# Mutating a nanobody against a Hyphomicrobiales plasmid stabilization protein

The surface covered by the nanobody, on a plasmid stabilization protein from Hyphomicrobiales, comprised a helix bearing charged and hydrophobic side chains, the loop that follows it and a neighbouring strand. All structures and binding effects described here were computed, not measured.

Target sequence: MTYRVTRRPRARKDLVALWSLIAADNETAADGVLDRIEGILRMLGEHPEAGRNRDEVSAGLRSFPVGNSVLFYRLQSDRLILVRVLSYGQDIEGAAFQ

Starting nanobody: QVQLQESGGGLVEAGGSLRLSCLGSGLTSSIFAYGWFRQAPGKEREFVASIDTDGGNTNYADSVKGRFTISRDNAKNTVYLQMSSLKPEDTAVYYCAGFLGRDGHVWGQGTQVTVSS

The two are predicted to dock like this:
């Protein structure tokens, strides 16, 4: 079963912030990071179980690492919903996962 | 163009071990991560493990965590799946995948693993 990938507004903001941070030094590298994230999201749409269960953070939350980032997502009906994109080591306790 | 070829499959007793290999050829520099997937008869292909080419970050399906280890040898352009404590439910065709970003995935032909009880 293939899940349709969608992005919450906050996840879109996370992606813009990530791009902007890297692009300050290297715009091509910034584009590459987003390209890799898009490829992994496509894979997760086909294999939503690949992400680690993160119920200890929030019920139904799953995560998958890409480079120095971690994708956080939920499954709802036939949709994979990207909730947040955070850096490794970023404090997830204070982050919103809606 | 990128090509992947799996090897190392076979018949093994439950509790045994097996090491799969995935040899990359062609434009392998375009691959930013590798994955292993498997498909049992009558089932959908499922994710097994993945490894980044840059940071070496790994991820595993819950069903194989602690039993399987993915690793990579950059010099040989080869990704490995070390499988241990094998179970009959691990029986499947195992596929190597190379992730290309927005260009999608490249798949190998698959290698059969059969675990007898």

Residues were numbered sequentially along each chain, not by an antibody scheme. The binder's CDR1 and CDR3 lay against the target helix around Asp35 to Met43, its CDR2 reached the target's Phe64 to Gly67, and its framework met the target's His47. Each step mutated the working design, meaning the best binder so far, and a variant was carried forward only if predicted to improve on it.

## Step 1. S50G, F99D and R102I

The binder's Ser50 grazed target Phe64, its Phe99 packed on target Ile40 and Met43, and its Arg102 formed a salt bridge with target Asp35. With S50G, F99D and R102I, the binder was predicted to hold the target far less firmly. No reliable pose emerged. Placing a carboxylate against hydrophobic side chains was one plausible cost.

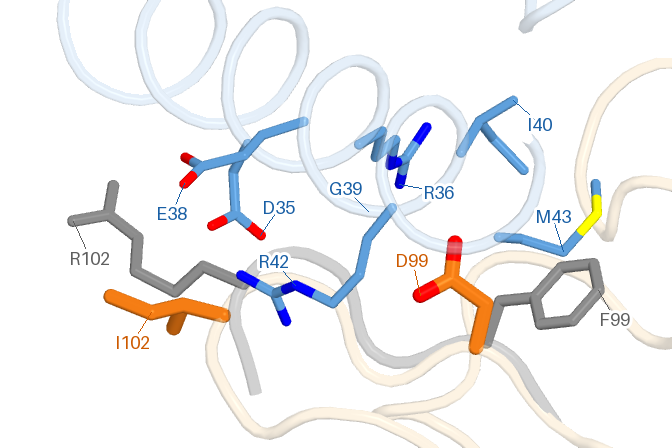
R102I and F99D, laid onto the earlier pose, with old side chains gray, new ones orange and target residues, including Asp35, Ile40 and Met43, blue. Only one of the repeated predictions is pictured each time, with dashes for its possible hydrogen bonds; the description keeps to bonds found in a majority of the models.

## Step 2. G101D and R102F

In CDR3, Gly101 skimmed the target helix, while Arg102 hydrogen-bonded through its backbone to target Asp35 and Arg42. On introducing G101D and R102F, predicted affinity worsened greatly. The complex could not be modelled confidently, perhaps because the variant lost the salt bridge and added an acid near target Asp35.

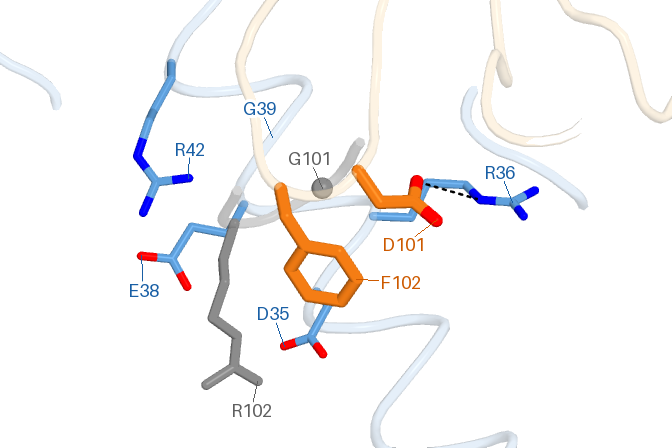
R102F and G101D beside target Asp35, Arg36 and Arg42.

## Step 3. S50D, F99I and G101Q

Ser50 lay near target Phe64, Phe99 on target Ile40 and Met43, and Gly101 by the helix. Together, S50D, F99I and G101Q made for a much worse predicted binder. Its placement was uncertain. Isoleucine kept position 99 hydrophobic, but its shape or either accompanying mutation could have spoiled the fit.

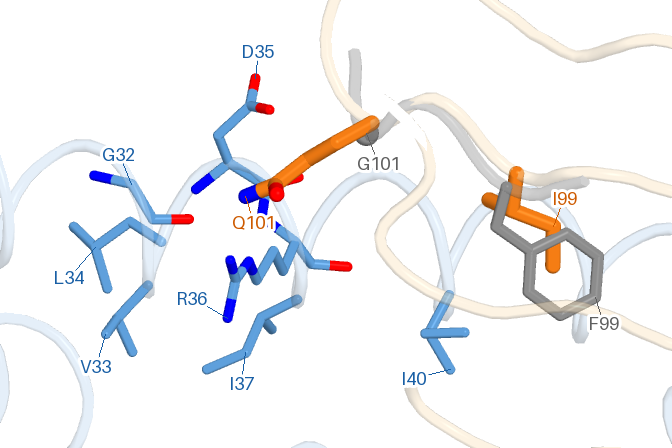
F99I and G101Q, laid onto the earlier pose, near target Asp35, Arg36 and Ile40.

## Step 4. F32S, D54G and G101Y

Target Arg36 was packed against by the binder's Phe32, salt-bridged by Asp54 and brushed by Gly101. Given F32S, D54G and G101Y, the variant was expected to fall far short of the working design. It had no dependable pose, and stripping Arg36 of both its aromatic and acidic partners may have contributed.

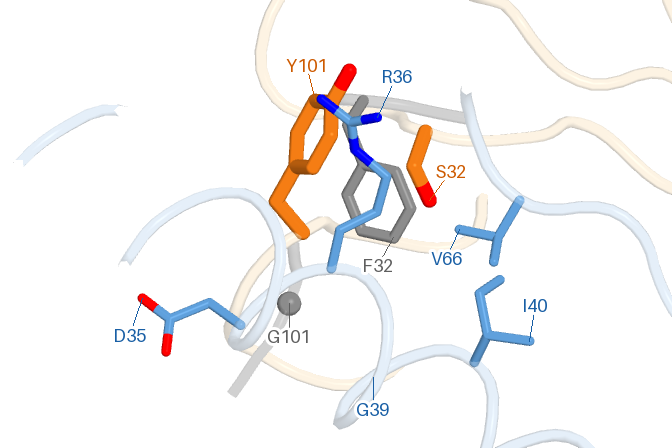
G101Y and F32S near target Arg36, Gly39 and Ile40.

## Step 5. F32W and N57E

Phe32 rested on target Arg36 and Ile40, and Asn57 hydrogen-bonded to the backbone of target Gly67. F32W with N57E sharply weakened predicted binding, and no convincing complex resulted. The larger ring may not have fitted, or glutamate may have been a poor substitute for an amide that can donate hydrogen bonds.

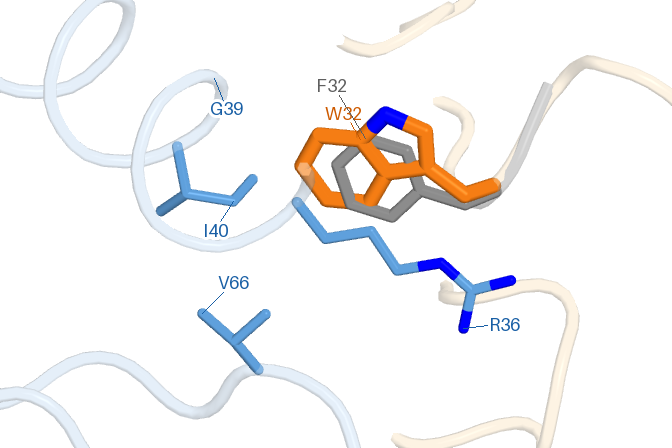
F32W, laid onto the earlier pose, near target Arg36, Ile40 and Val66.

## Step 6. T53V, R102S and D103R

Thr53 had no stable target contact, Arg102 paired with target Asp35, and Asp103 grazed target Arg42. With T53V, R102S and D103R, the binder was predicted to hold the target more firmly, and it became the working design.

Ser102 kept the backbone hydrogen bonds to target Asp35 and Arg42 and replaced the salt bridge with a hydrogen bond to Asp35. Neither Val53 nor Arg103 made steady contact. The salt bridge therefore seemed dispensable when a small polar residue stood in, although no single mutation could be credited.

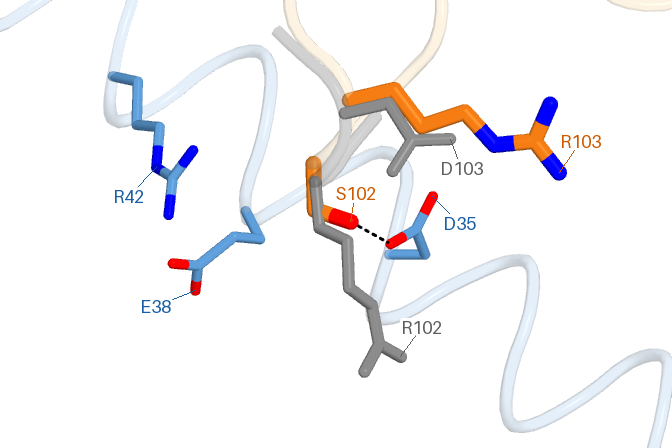
R102S and D103R beside target Asp35, Glu38 and Arg42.

## Step 7. F32H, T58R and G101N

Phe32 lay on target Arg36 and Ile40, Thr58 brushed target Pro65, and Gly101 bordered the helix. After F32H, T58R and G101N, computed affinity fell steeply.

His32 kept the packing and added a hydrogen bond to target Arg36, Arg58 made no lasting contact, and Asn101 touched the target only lightly. Although Arg103 now packed on target Asp35 and Glu38, Ser102 lost its hydrogen bonds to Asp35 and Arg42. A side chain at 101 may have displaced the loop.

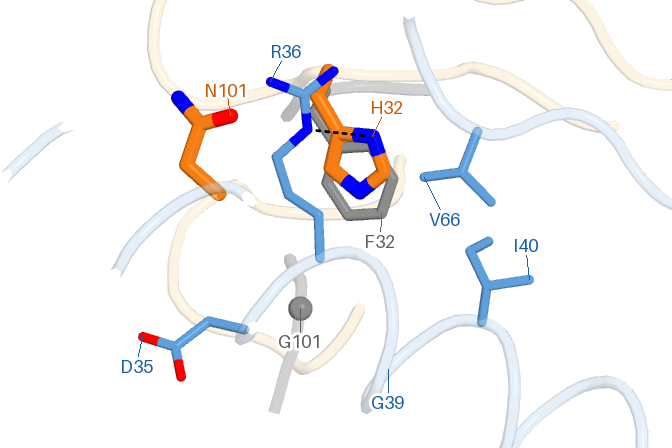
F32H and G101N near target Asp35, Arg36 and Ile40.

## Step 8. F32M and D52L

Phe32 covered target Arg36 and Ile40, while Asp52 hydrogen-bonded to the backbone of target Gly67. F32M and D52L gave a far poorer predicted binder, with no trustworthy pose. A leucine side chain cannot form that bond, and flexible methionine may have replaced the flat ring badly.

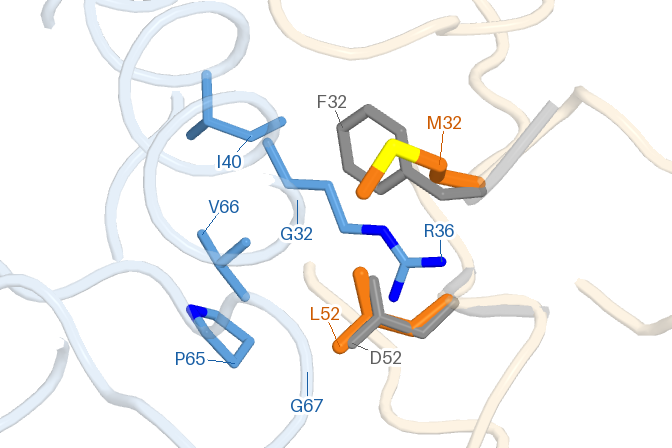
F32M and D52L, laid onto the earlier pose, near target Arg36, Ile40 and Gly67.

## Step 9. N59V, G101R and H105I

Asn59 hydrogen-bonded to the backbone of target Ala50 and packed on target Phe64 and Pro65. Gly101 skimmed the helix, and His105 packed on target Met43. Given N59V, G101R and H105I, the variant was expected to bind far less well than the working design. Its position was unresolved; losing the amide at 59 and bringing arginine near target Arg36 were both possible causes.

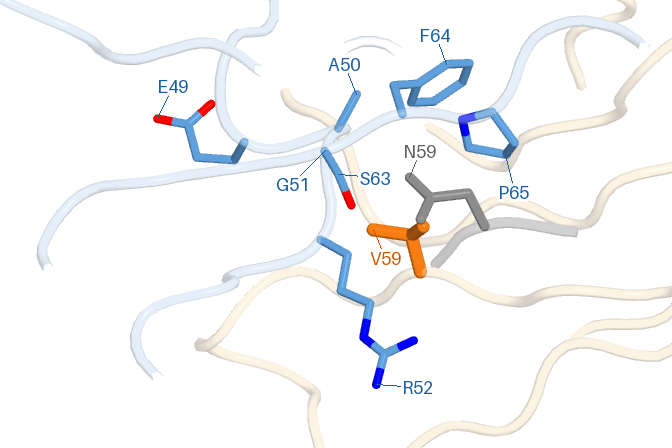
N59V near target Ala50, Phe64 and Pro65.

## Step 10. A33M

Ala33, in CDR1, made no consistent contact with the target. A33M improved predicted binding and was carried forward. Met33 packed on target Ile40 and Phe64, spanning helix and strand. Its long, flexible side chain probably covered a hydrophobic patch beyond alanine's reach, and as the only mutation it accounted for the gain.

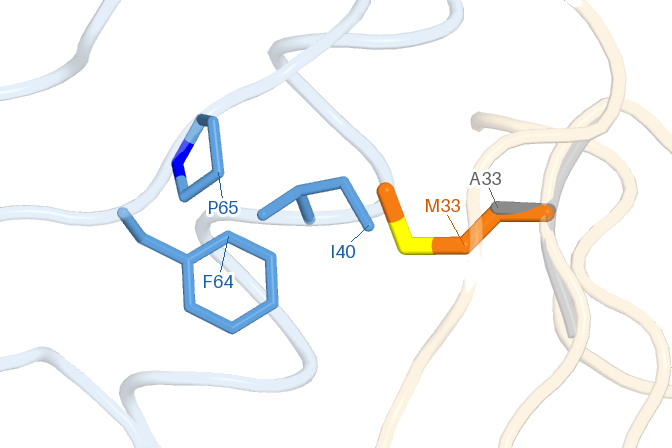
A33M with target Ile40, Phe64 and Pro65.

## Step 11. N59D, G101D and S102I

Asn59 bonded to the backbone of target Ala50, Gly101 lay by the helix, and Ser102 hydrogen-bonded to target Asp35 and Arg42. With N59D, G101D and S102I, the modelled hold on the target was far weaker. No pose was credible. The side chains at 59 and 102 could no longer donate hydrogen bonds, which may have mattered.

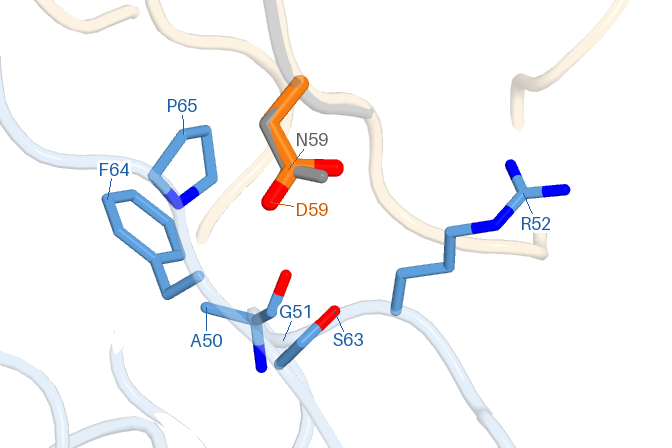
N59D, laid onto the earlier pose, near target Ala50, Phe64 and Pro65.

## Step 12. N57F

In the working design, Asn57 only lightly touched target Gly67 and Tyr88. With N57F, predicted affinity worsened. Phe57 packed on both residues, so the contacts did not explain the decline. This edge of the site may prefer a small, neutral, polar residue.

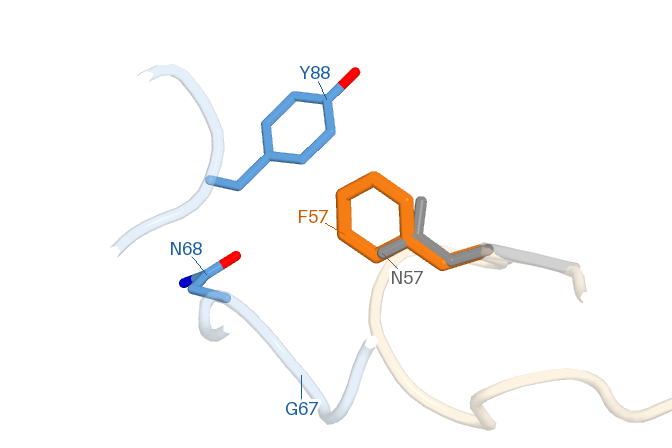
N57F beside target Gly67, Asn68 and Tyr88.

## Step 13. F32D and S50W

Phe32 packed on target Arg36 and Ile40, and Ser50 just reached target Phe64. F32D and S50W made for a much worse binder in prediction, and the complex was poorly defined. Aspartate might pair with Arg36 but offers Ile40 little, while tryptophan may have crowded the space by Phe64.

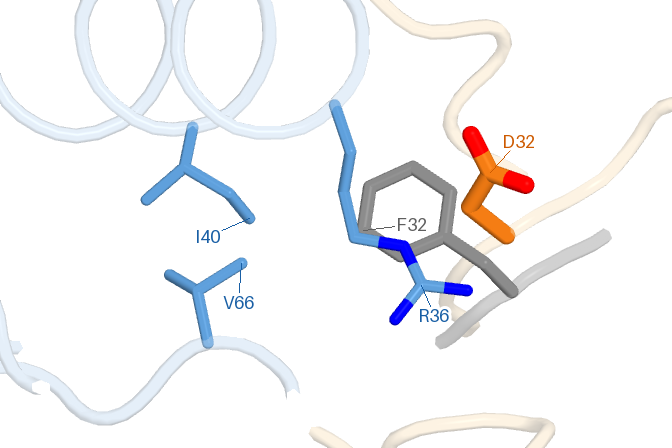
F32D near target Arg36, Ile40 and Val66.

## Step 14. T58I

Thr58 by now had no persistent target contact. Given T58I, the variant was expected to roughly equal the working design, which was retained. Ile58 likewise stayed clear of the target, a likely reason for the neutral result. Elsewhere, Asn57 gained packing on target Pro65 and Ser102 on target Glu38, while Phe99 left target Ile40.

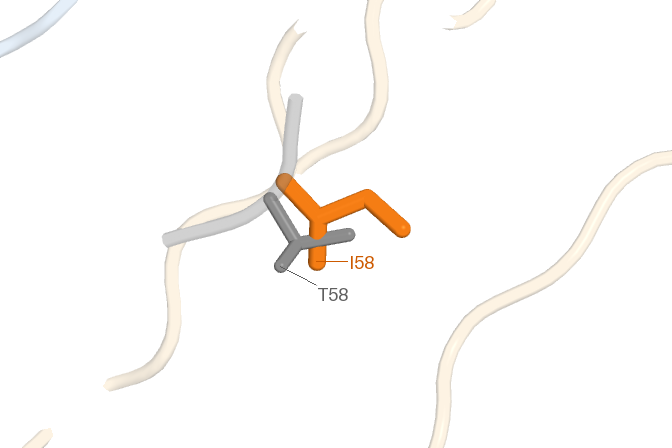
T58I, with no target residue close enough to be drawn.

## Step 15. N59L and S102P

Asn59 bonded to target Ala50, and Ser102 used its backbone and hydroxyl to engage target Asp35. N59L with S102P greatly weakened computed binding, leaving no reliable pose. Proline has neither a backbone NH nor a hydroxyl, and leucine has no side-chain amide, so both polar anchors were probably compromised.

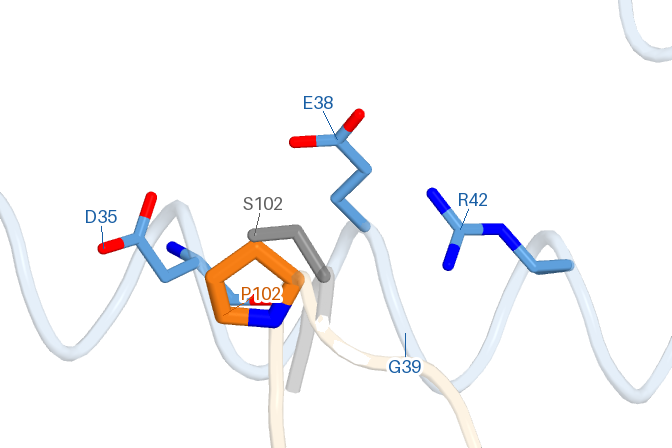
S102P beside target Asp35, Glu38 and Arg42.

## Step 16. F32V and G101M

Phe32 and Gly101 both bordered target Arg36, with Phe32 also on target Ile40. With F32V and G101M, the binder was predicted to grip the target much less firmly. It could not be placed with confidence. Valine may have left a gap, while methionine added bulk close to the helix.

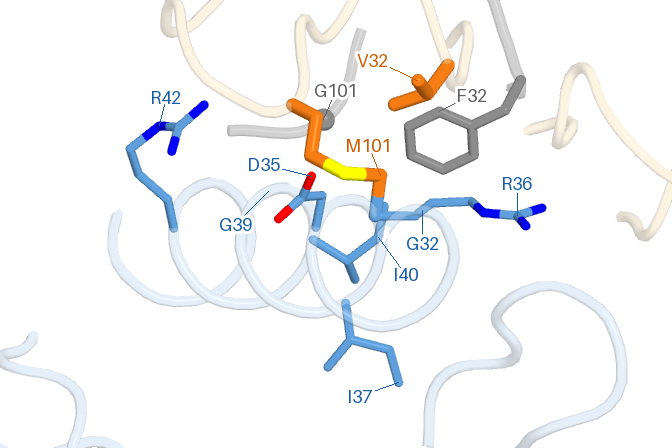
G101M and F32V near target Asp35, Arg36 and Ile40.

## Step 17. G101Y

Gly101 made only glancing contact with target Asp35, Arg36 and Gly39. With G101Y alone, predicted affinity dropped sharply.

Tyr101 packed on target Arg36, and Arg103 gained a salt bridge to target Asp35. However, Ser102 lost its backbone-to-backbone bond with Asp35, Phe99 came off target Ile40, and even Asp52 in CDR2 lost its bond to target Gly67. Glycine probably allowed a close approach or loop conformation that larger residues disturbed, consistent with every earlier variant at 101.

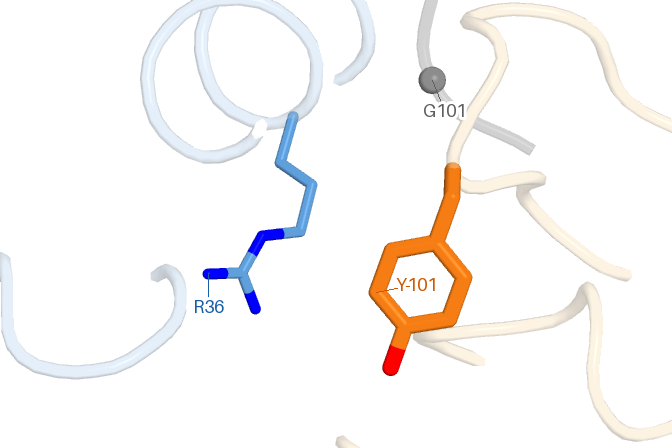
G101Y and target Arg36, with the old binder laid onto the new pose.

## Step 18. F32P, F99Y and G101L

Phe32 and Phe99 shared target Ile40, and Gly101 lay alongside the helix. F32P, F99Y and G101L yielded a far worse predicted binder with no well-defined pose. Replacing the glycine may have sufficed, so the effects of proline and of tyrosine's added hydroxyl remained unknown.

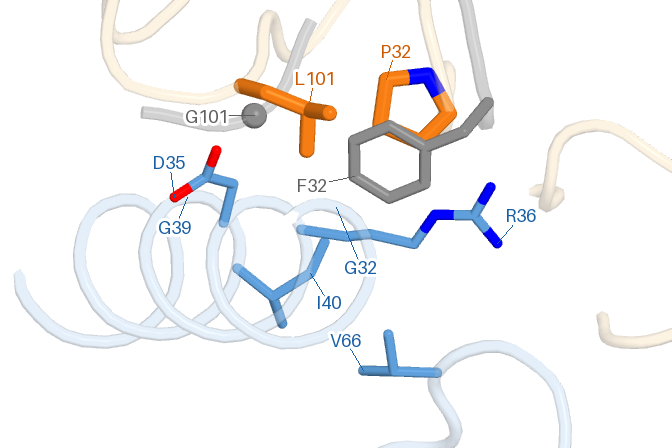
G101L and F32P near target Asp35, Arg36 and Ile40.

## Step 19. D52E and T58I

Asp52 hydrogen-bonded to the backbone of target Gly67, and Thr58 lacked steady contact. Given D52E and T58I, the variant was expected to surpass the working design, and both mutations were kept.

Glu52 preserved the hydrogen bond and also packed on target Val66, while Ile58 remained out of contact. The binder's Phe47 exchanged packing on target Phe64 for a backbone hydrogen bond to target Glu49, and Asn57 and Phe99 changed contacts as in step 14. Since T58I alone had been about neutral, the gain probably came from glutamate's extra methylene, though the mutations may have cooperated.

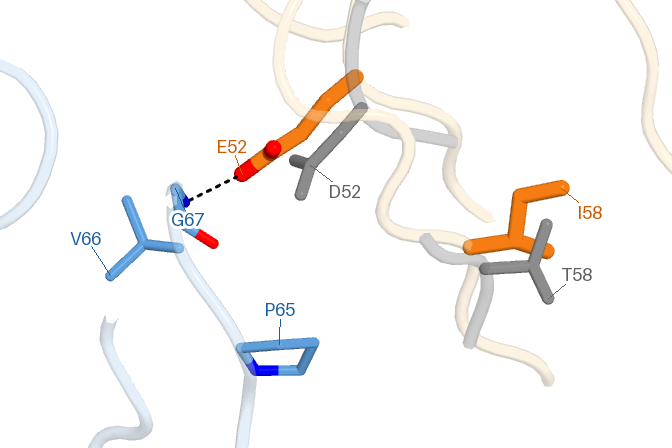
D52E and T58I, with target Pro65, Val66 and Gly67.

## What the predictions favored

The best design came from step 19 and carried A33M, D52E, T53V, T58I, R102S and D103R. Its interface was modelled confidently, and it was predicted to bind far better than the starting nanobody.

Final sequence: QVQLQESGGGLVEAGGSLRLSCLGSGLTSSIFMYGWFRQAPGKEREFVASIEVDGGNINYADSVKGRFTISRDNAKNTVYLQMSSLKPEDTAVYYCAGFLGSRGHVWGQGTQVTVSS

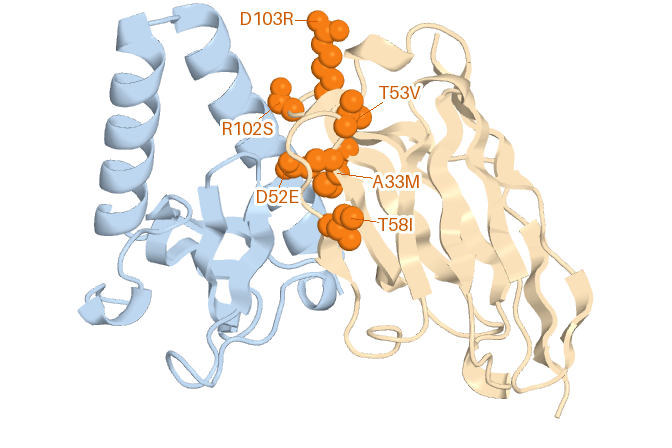
The whole final complex, with the target pale blue, the binder pale orange and side chains that differ from the start as orange spheres.

The predictions favored a hydrophobic centre: binder Phe32 on target Arg36 and Ile40, Met33 reaching target Ile40 and Phe64, and Phe99 on target Met43. Framework Phe37 on target Met43 and His47 extended it, but was never varied.

Around this centre they favored well-placed hydrogen bonds. In CDR2, these came from Glu52 and Asn57 to the backbone of target Gly67, and from Asn59 to that of target Ala50. In CDR3, glycine at 101 preceded a small polar Ser102, whose backbone and hydroxyl engaged target Asp35. Position 58 tolerated either threonine or isoleucine.

The changes to avoid were a side chain at 101 and an aromatic ring at 57, where the added packing came with weaker predicted binding. Replacing Phe32, Ser50, Asn59 or Phe99, or putting a nonpolar residue at 52 or 102, was also disfavored, though less certainly, because each was tested only alongside other mutations.